# Designing a minibinder against a fungal ferroxidase

The target is a ferroxidase from Agaricomycetes fungi, or possibly one domain of it. The site is mainly a face of β-strands and neighbouring loops, with a mix of charged, polar and hydrophobic side chains.

Target sequence: MYSELPIERYHAISDATMDTMLDNLENLLDDLGKSEFEVEYSSGVLTLILGEHGTYVINKQPPNKQIWLSSPFSGPKRYDYEPEKDNWYYARDGRALGDLLNEELSKALDRKVDLGLSDVSSL

The starting binder has 70 residues and meets the site with an N-terminal loop and two helices: RRRRSATSRREIIEALIERLLRQLRNFFRNAAGAEEDGAAPPPAAPATEEELDDIKFMLEIVEQLLEQFQ

The two are predicted to dock like this:
Amino acid sequence: MYSELPIERYHAISDATMDTMLDNLENLLDDLGKSEFEVEYSSGVLTLILGEHGTYVINKQPPNKQIWLSSPFSGPKRYDYEPEKDNWYYARDGRALGDLLNEELSKALDRKVDLGLSDVSSL
Amino acid sequence: RRRRSATSRREIIEALIERLLRQLRNFFRNAAGAEEDGAAPPPAAPATEEELDDIKFMLEIVEQLLEQFQ
């Protein structure tokens, strides 16, 4: 199962996912204008500092062909690419990465957040 | 433009360490509860193994970030 996705396709899809996430988070933080909020993406690791709300760490994990999440609200999660749904899913709860992030960020920031993380092979 | 300051790096590591300690406390609390039962459940219960995997996951992220911050 883990070796069915070619590593080149994993990198293409995960890189597009991380780049889209970064772009939308940068726009979100610019709109919020809070100097203590920061986002950075380097070497496959995205860090999002939201001041009193806590800090997200989201990273590519190529050996497992996954994206890993450390959420200040819901803890660690590991996402697999599901070709049939063209999205990243956490097998334990069946929930897409984008749906979780949209919900947590919308609640924490008291505004509608959409990071655009669907149809991830088309990003 | 988006240079990570020394303060931001410390804040990220501190947040991850705090979460790691919380995961460890939960792991030992669950293990203590298992010992409290009179019946000896299998020591490698799936929930306990998953908790250890979560701890390992957090340690790997911290290691990756520490290498980046060099």

All structures and outcomes here are computed, and none has been measured. Each mutant is made from the working design, the best so far, and compared with it.

## The two helices against the sheet

What does R19Y+D54I do to the starting binder? The modelled interface deteriorates. Originally, binder R19 hydrogen-bonds to target T55 and S70 and rests on P72, while binder D54 lies against target P76 and forms a salt bridge with R78. The mutant has no reliable pose. Losing these polar links may be the cause, but the two substitutions cannot be separated.

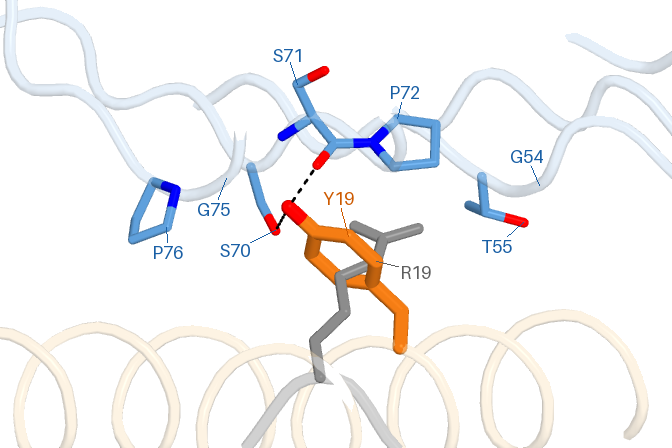
R19Y near target T55, S70 and P72, with the old side chain gray, the new one orange and target residues blue. Here and below, any dashes link polar atoms that lie close in one sampled model; a bond that most other predictions lack is treated as absent in the text.

How does S8T+L16Y+Q68N fare? It is predicted to bind more weakly. In the starting binder, S8 hydrogen-bonds to target E38, L16 covers target V57, and Q68 reaches the target's S42 backbone and V45. The mutant cannot be placed with confidence, so crowding by tyrosine and the shorter reach of asparagine remain guesses.

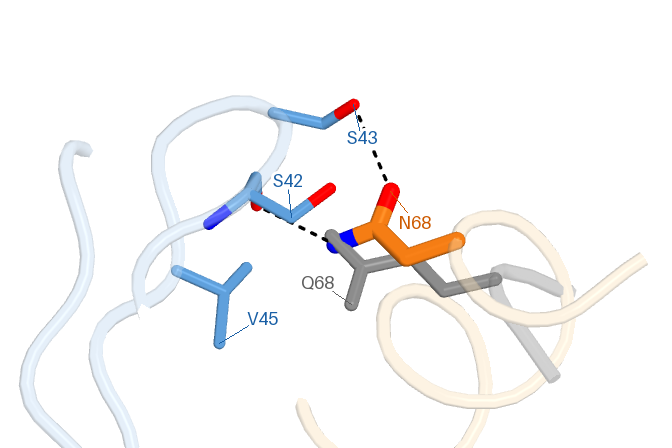
Q68N beside target S42, S43 and V45.

What about I12K alone? Predicted affinity decreases, and the pose again becomes uncertain. Binder I12 sits against target T47 and I49, so lysine probably brings a charge to a patch better suited to a nonpolar group.

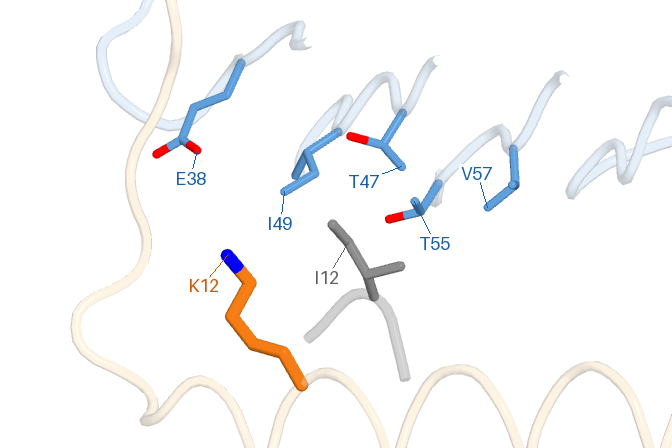
I12K near target T47 and I49, with the mutant laid onto the earlier pose.

Where does R19K+F57E lead? The pair is predicted to impair binding, with no dependable pose. Lysine keeps the charge of binder R19 but has fewer hydrogen-bond donors, and glutamate replaces the ring that lay on target W68 and P76. Either could matter. The starting binder remains the working design.

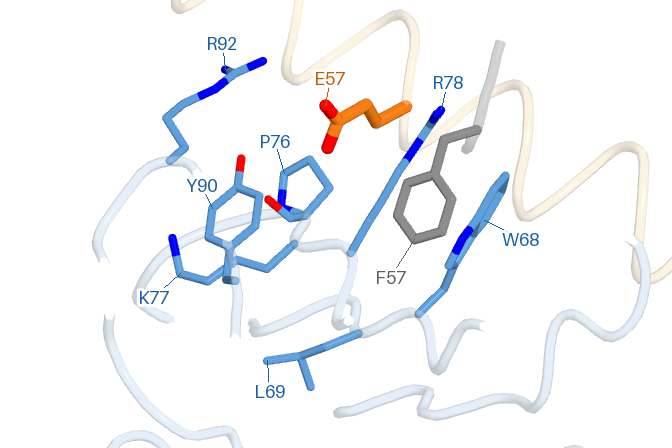
F57E near target W68, P76 and R78.

What happens with Q68F? The modelled interface improves greatly. Near the end of the binder's second helix, phenylalanine gives up glutamine's hydrogen bond to the target S42 backbone and lies across S42, S43 and V45. Elsewhere, binder R19 gains a hydrogen bond to the target S71 backbone, and binder D53 and D54 pair with target R92. Nonpolar cover at this edge probably helps seat the whole helix. This mutant becomes the working design.

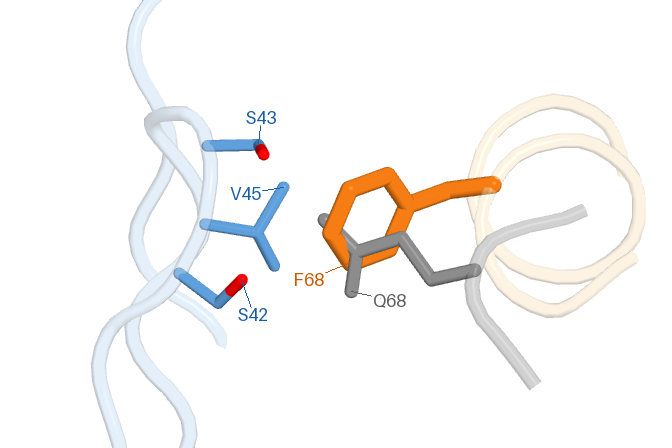
Q68F against target S42, S43 and V45.

## The periphery and the arginine-rich edge

Does R1N+E11K make a difference? Predicted affinity is essentially unchanged. Binder position 1 has no lasting contact in either form, and position 11 only grazes target I49, plus E38 once it is lysine. Both seem too peripheral to matter, and neither substitution is kept.

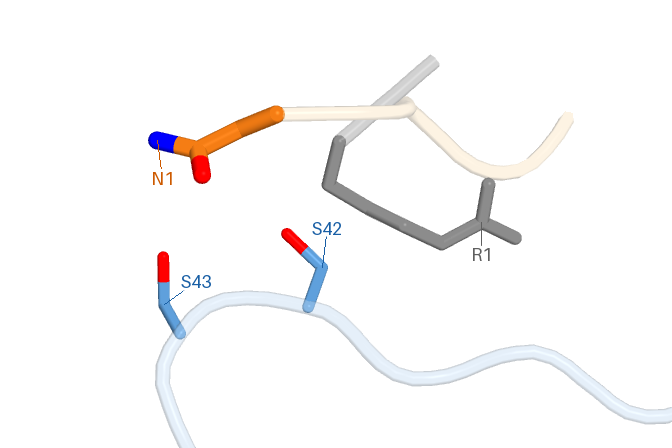
R1N with target S42 and S43, the old binder laid onto the new pose.

What follows from E50Q+F57T, both in the second helix? The mutant is predicted to bind more tightly. Binder Q50 stays against target R92 without the former salt bridge. Binder T57 loses the ring's contact with target K77 but still touches W68, P76 and R78, and adds a hydrogen bond to R78. Binder Q64 also gains a bond to target N59, while binder R19 loses its bond to S71. A small polar side chain may suit this border between ring and charge, though the credit belongs to the pair. Both are carried forward.

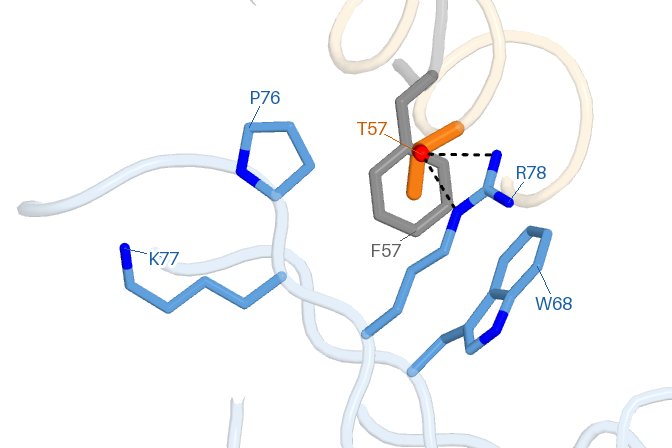
F57T beside target W68, P76 and R78.

And D53E+M58H? Predicted affinity increases. Binder D53 paired with target R92, whereas the longer glutamate reaches both R92 and R78. Binder H58 keeps methionine's contact with target P76 and adds a hydrogen bond to S70, whose backbone also gains a bond from binder R19. Added polar links with the packing preserved plausibly explain the result, and both substitutions join the working design.

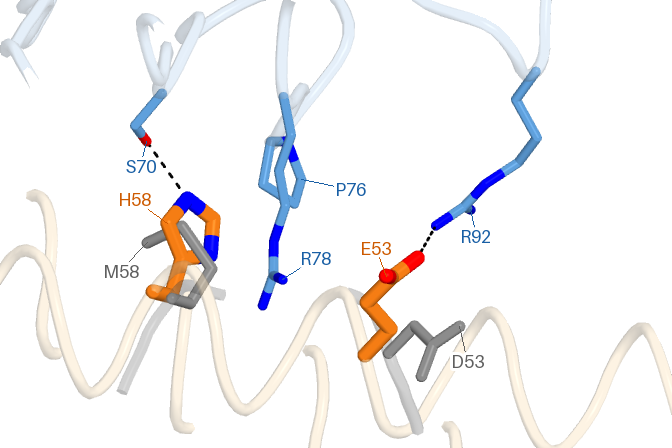
D53E and M58H among target S70, P76, R78 and R92.

## The N-terminal loop and its partner strands

How does the binder respond to R4Y+A15V? The modelled interface deteriorates. Binder R4 formed salt bridges with target E38 and E40 and hydrogen bonds with T47, while tyrosine here only leans on E40. Position 15 skims target T55 before and after. Binder L65 gains contact with target V45, but binder I12, I61 and Q64 lose contacts with target T55, V57 and Q61, respectively, suggesting a shifted fit. The mutant is dropped.

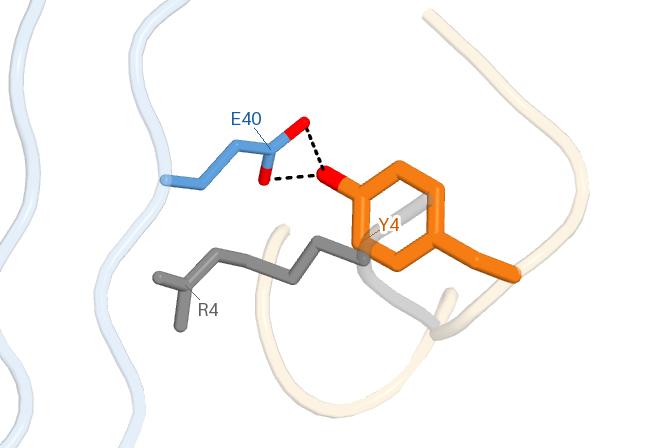
R4Y by target E40, with the old binder laid onto the new pose.

What if the combination is R4Y+Q50N? Predicted binding holds about level. This time binder Y4 rests on target E40 and T47 and hydrogen-bonds to both, while binder N50 adds a hydrogen bond to target R92. The arginine's salt bridges therefore look replaceable, and tyrosine alone may not explain the previous decline. The working design stands.

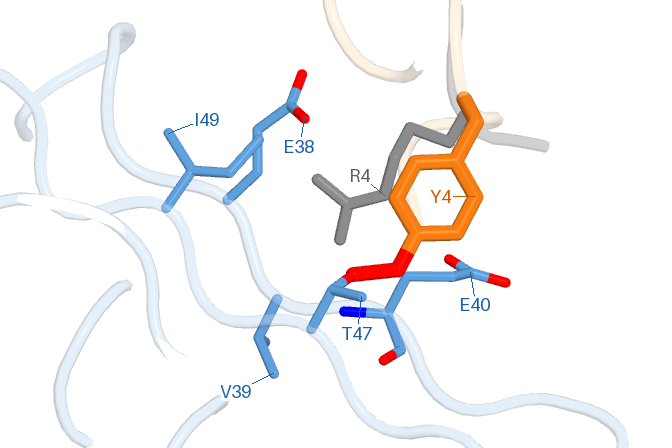
R4Y near target E38, E40 and T47.

And R4Y+K56E+F68L? This combination is predicted to improve binding. Binder Y4 again lies on target E40 and T47, hydrogen-bonding to T47. Binder K56 hardly reached target R78, a like charge, whereas E56 forms a salt bridge with it. Binder E53 exchanges its own bridge to R78 for a backbone hydrogen bond, and binder E60 gains a bond to target Q61. Leucine at 68 still covers target S42 and V45, though not S43. The charge reversal is an attractive explanation, but it is not isolated. All three are kept.

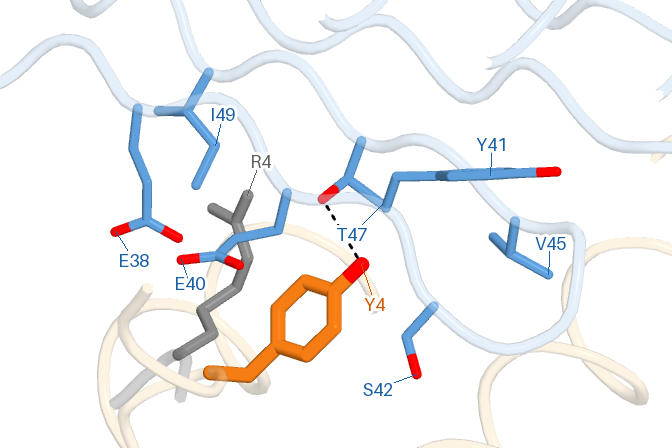
R4Y near target E38, E40, T47 and I49.

## The second helix and its flanks

What does Q50N do by itself? Predicted affinity hardly moves. Like glutamine, the binder's asparagine touches target R92 and bonds to it through the backbone. Its extra hydrogen bond brings no evident benefit, perhaps because water competes at this edge, so Q50 stays.

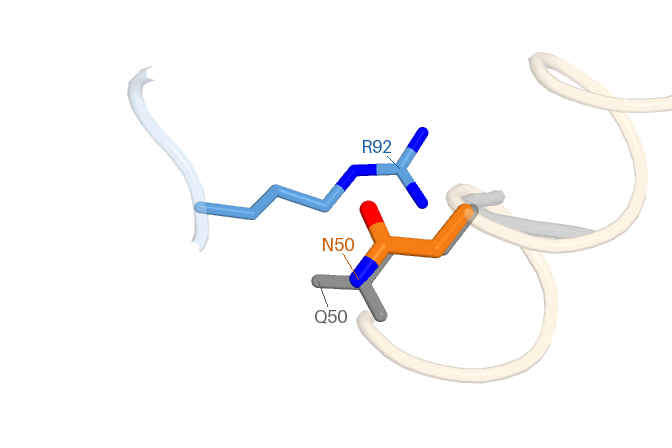
Q50N beside target R92.

How about I61M? The modelled interface is neither better nor worse. Methionine keeps the binder's contacts with target V57 and W68 and extends to L69 and S70, but binder E60 loses its bond to target Q61. The added reach may be offset by that loss or by methionine's flexibility. I61 is retained.

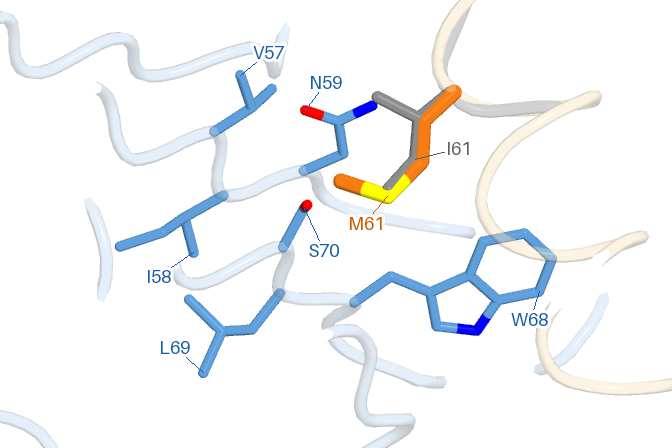
I61M among target V57, W68, L69 and S70.

What comes of R2H+Q50N+E60Q? The mutant is predicted to bind about as well, and is not adopted. Binder position 2 still only brushes target E40, and N50 again adds its bond to target R92. Binder Q60 preserves glutamate's contacts with target Q61 and W68. The salt bridge from binder E56 to target R78 disappears without an evident penalty, so it may not be essential.

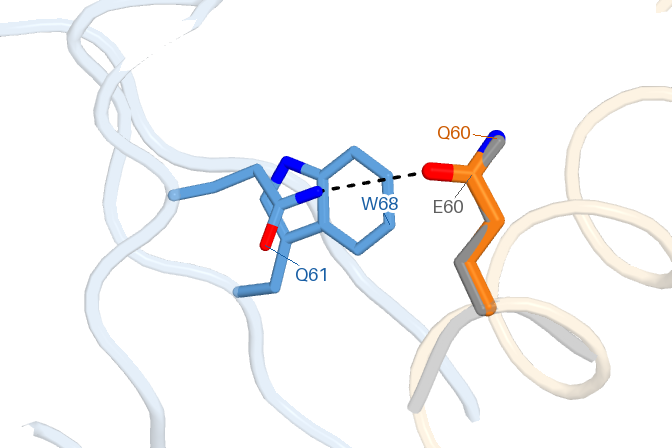
E60Q beside target Q61 and W68.

What is the effect of R3V+T57E+E60T? Predicted affinity decreases. Binder position 3 remains marginal, near target E40. Binder E57 stays on target W68 and P76 and replaces threonine's hydrogen bond to R78 with a salt bridge, while the short T60 keeps W68 but loses target Q61. Binder E53 and D54 also bridge to R78, but E53 loses its packing and backbone bond there, and Q50 its backbone bond to target R92. Crowded acids may unsettle this edge. Both mutants carrying E57 fare worse, though neither isolates it, and this one is also discarded.

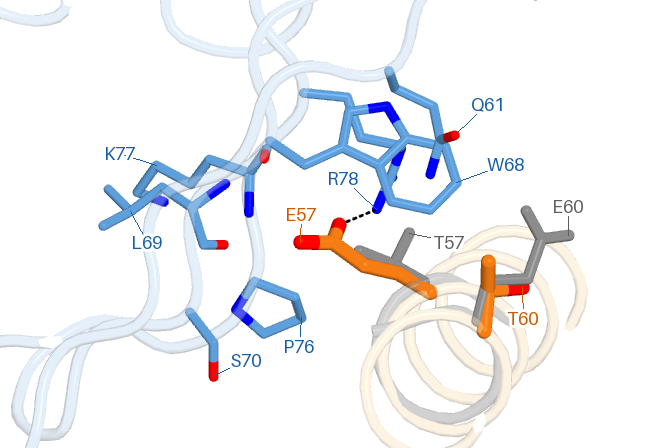
T57E and E60T near target Q61, W68, P76 and R78.

Does A6R+E60Q change anything? Predicted binding stays much the same. Binder position 6 makes no persistent contact either way. Binder Q60 again holds target Q61 and W68, and the bridge from binder E56 to target R78 again lapses. Position 60 appears not to need a charge, but neither substitution is taken up.

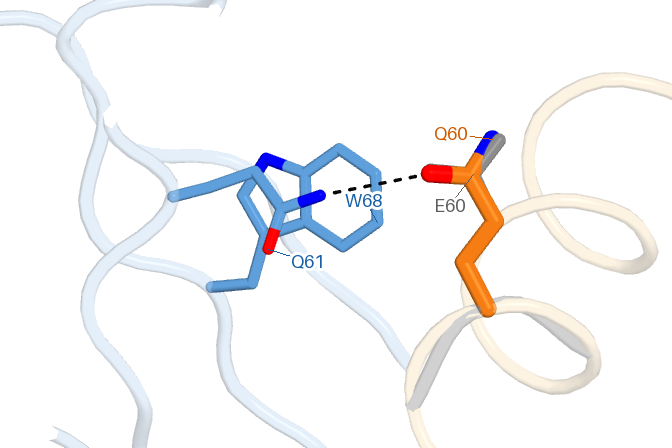
E60Q next to target Q61 and W68.

What about Y4L+I12A+Q64Y, spread across the loop and both helices? The modelled interface comes out about even. Binder L4 loses the hydrogen bond to target T47 but spreads over E38, E40, T47 and I49 and makes a backbone bond to E40. Binder A12 scarcely reaches the target, giving up isoleucine's packing on T47 and I49. Binder Y64 covers target V45, N59 and Q61, keeping only the hydrogen bond to Q61. Binder R1, R2 and R9 newly meet target L22, D30 and E40, respectively. These gains may offset the smaller residue at 12. The working design is unchanged.

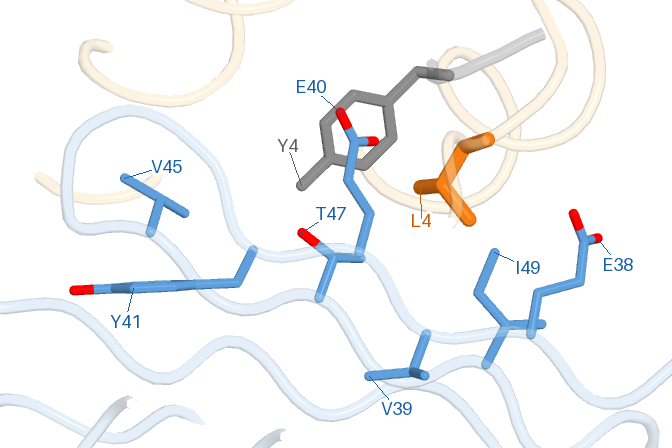
Y4L over target E38, E40, T47 and I49.

How does E60Q+I61M turn out? Predicted affinity is again similar. Binder M61 extends to target L69 and S70 as before, while Q60 keeps target W68 but loses Q61, and binder E56 parts from target R78. Wider packing may balance the lost polar links, and the pair is not kept.

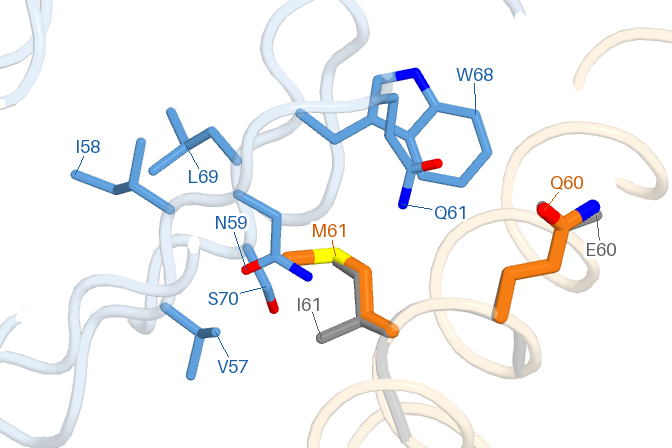
I61M and E60Q near target V57, Q61, W68, L69 and S70.

## What this target wants

The best design carries R4Y+E50Q+D53E+K56E+F57T+M58H+Q68L. It has a confidently modelled interface and is predicted to bind far more tightly than the starting binder.

Final sequence: RRRYSATSRREIIEALIERLLRQLRNFFRNAAGAEEDGAAPPPAAPATEQELEDIETHLEIVEQLLELFQ

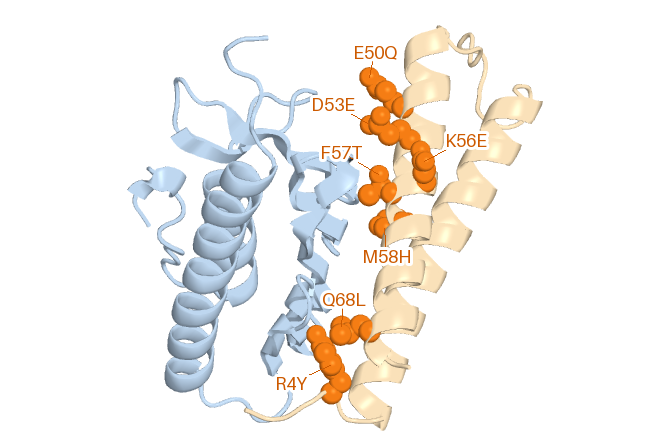
The final complex, with the target pale blue, the binder pale orange and side chains that differ from the start as orange spheres.

The predictions favor nonpolar cover over the target's strands: binder I12 on target T47 and I49, and binder L16, I61 and L65 around target V57. The clearest single gain is a hydrophobic side chain at binder position 68, over target S42 and V45. Phenylalanine shows this on its own, and leucine serves in the final combination.

Around that core, they favor polar partners. Binder E53, D54 and E56 face target R78 and R92, with neutral Q50 and small T57 alongside. Binder R19 and H58 hydrogen-bond to target S70, binder S8 to E38, and binder E60 and Q64 to Q61. Position 4 needs no charge, and tyrosine or leucine can cover target E40 and T47.

The predictions argue against lysine at binder position 12 and, less directly, against glutamate at 57 or replacing R19. Substitutions at the binder's barely engaged N-terminal positions show no benefit, and an extra contact does not by itself raise predicted affinity.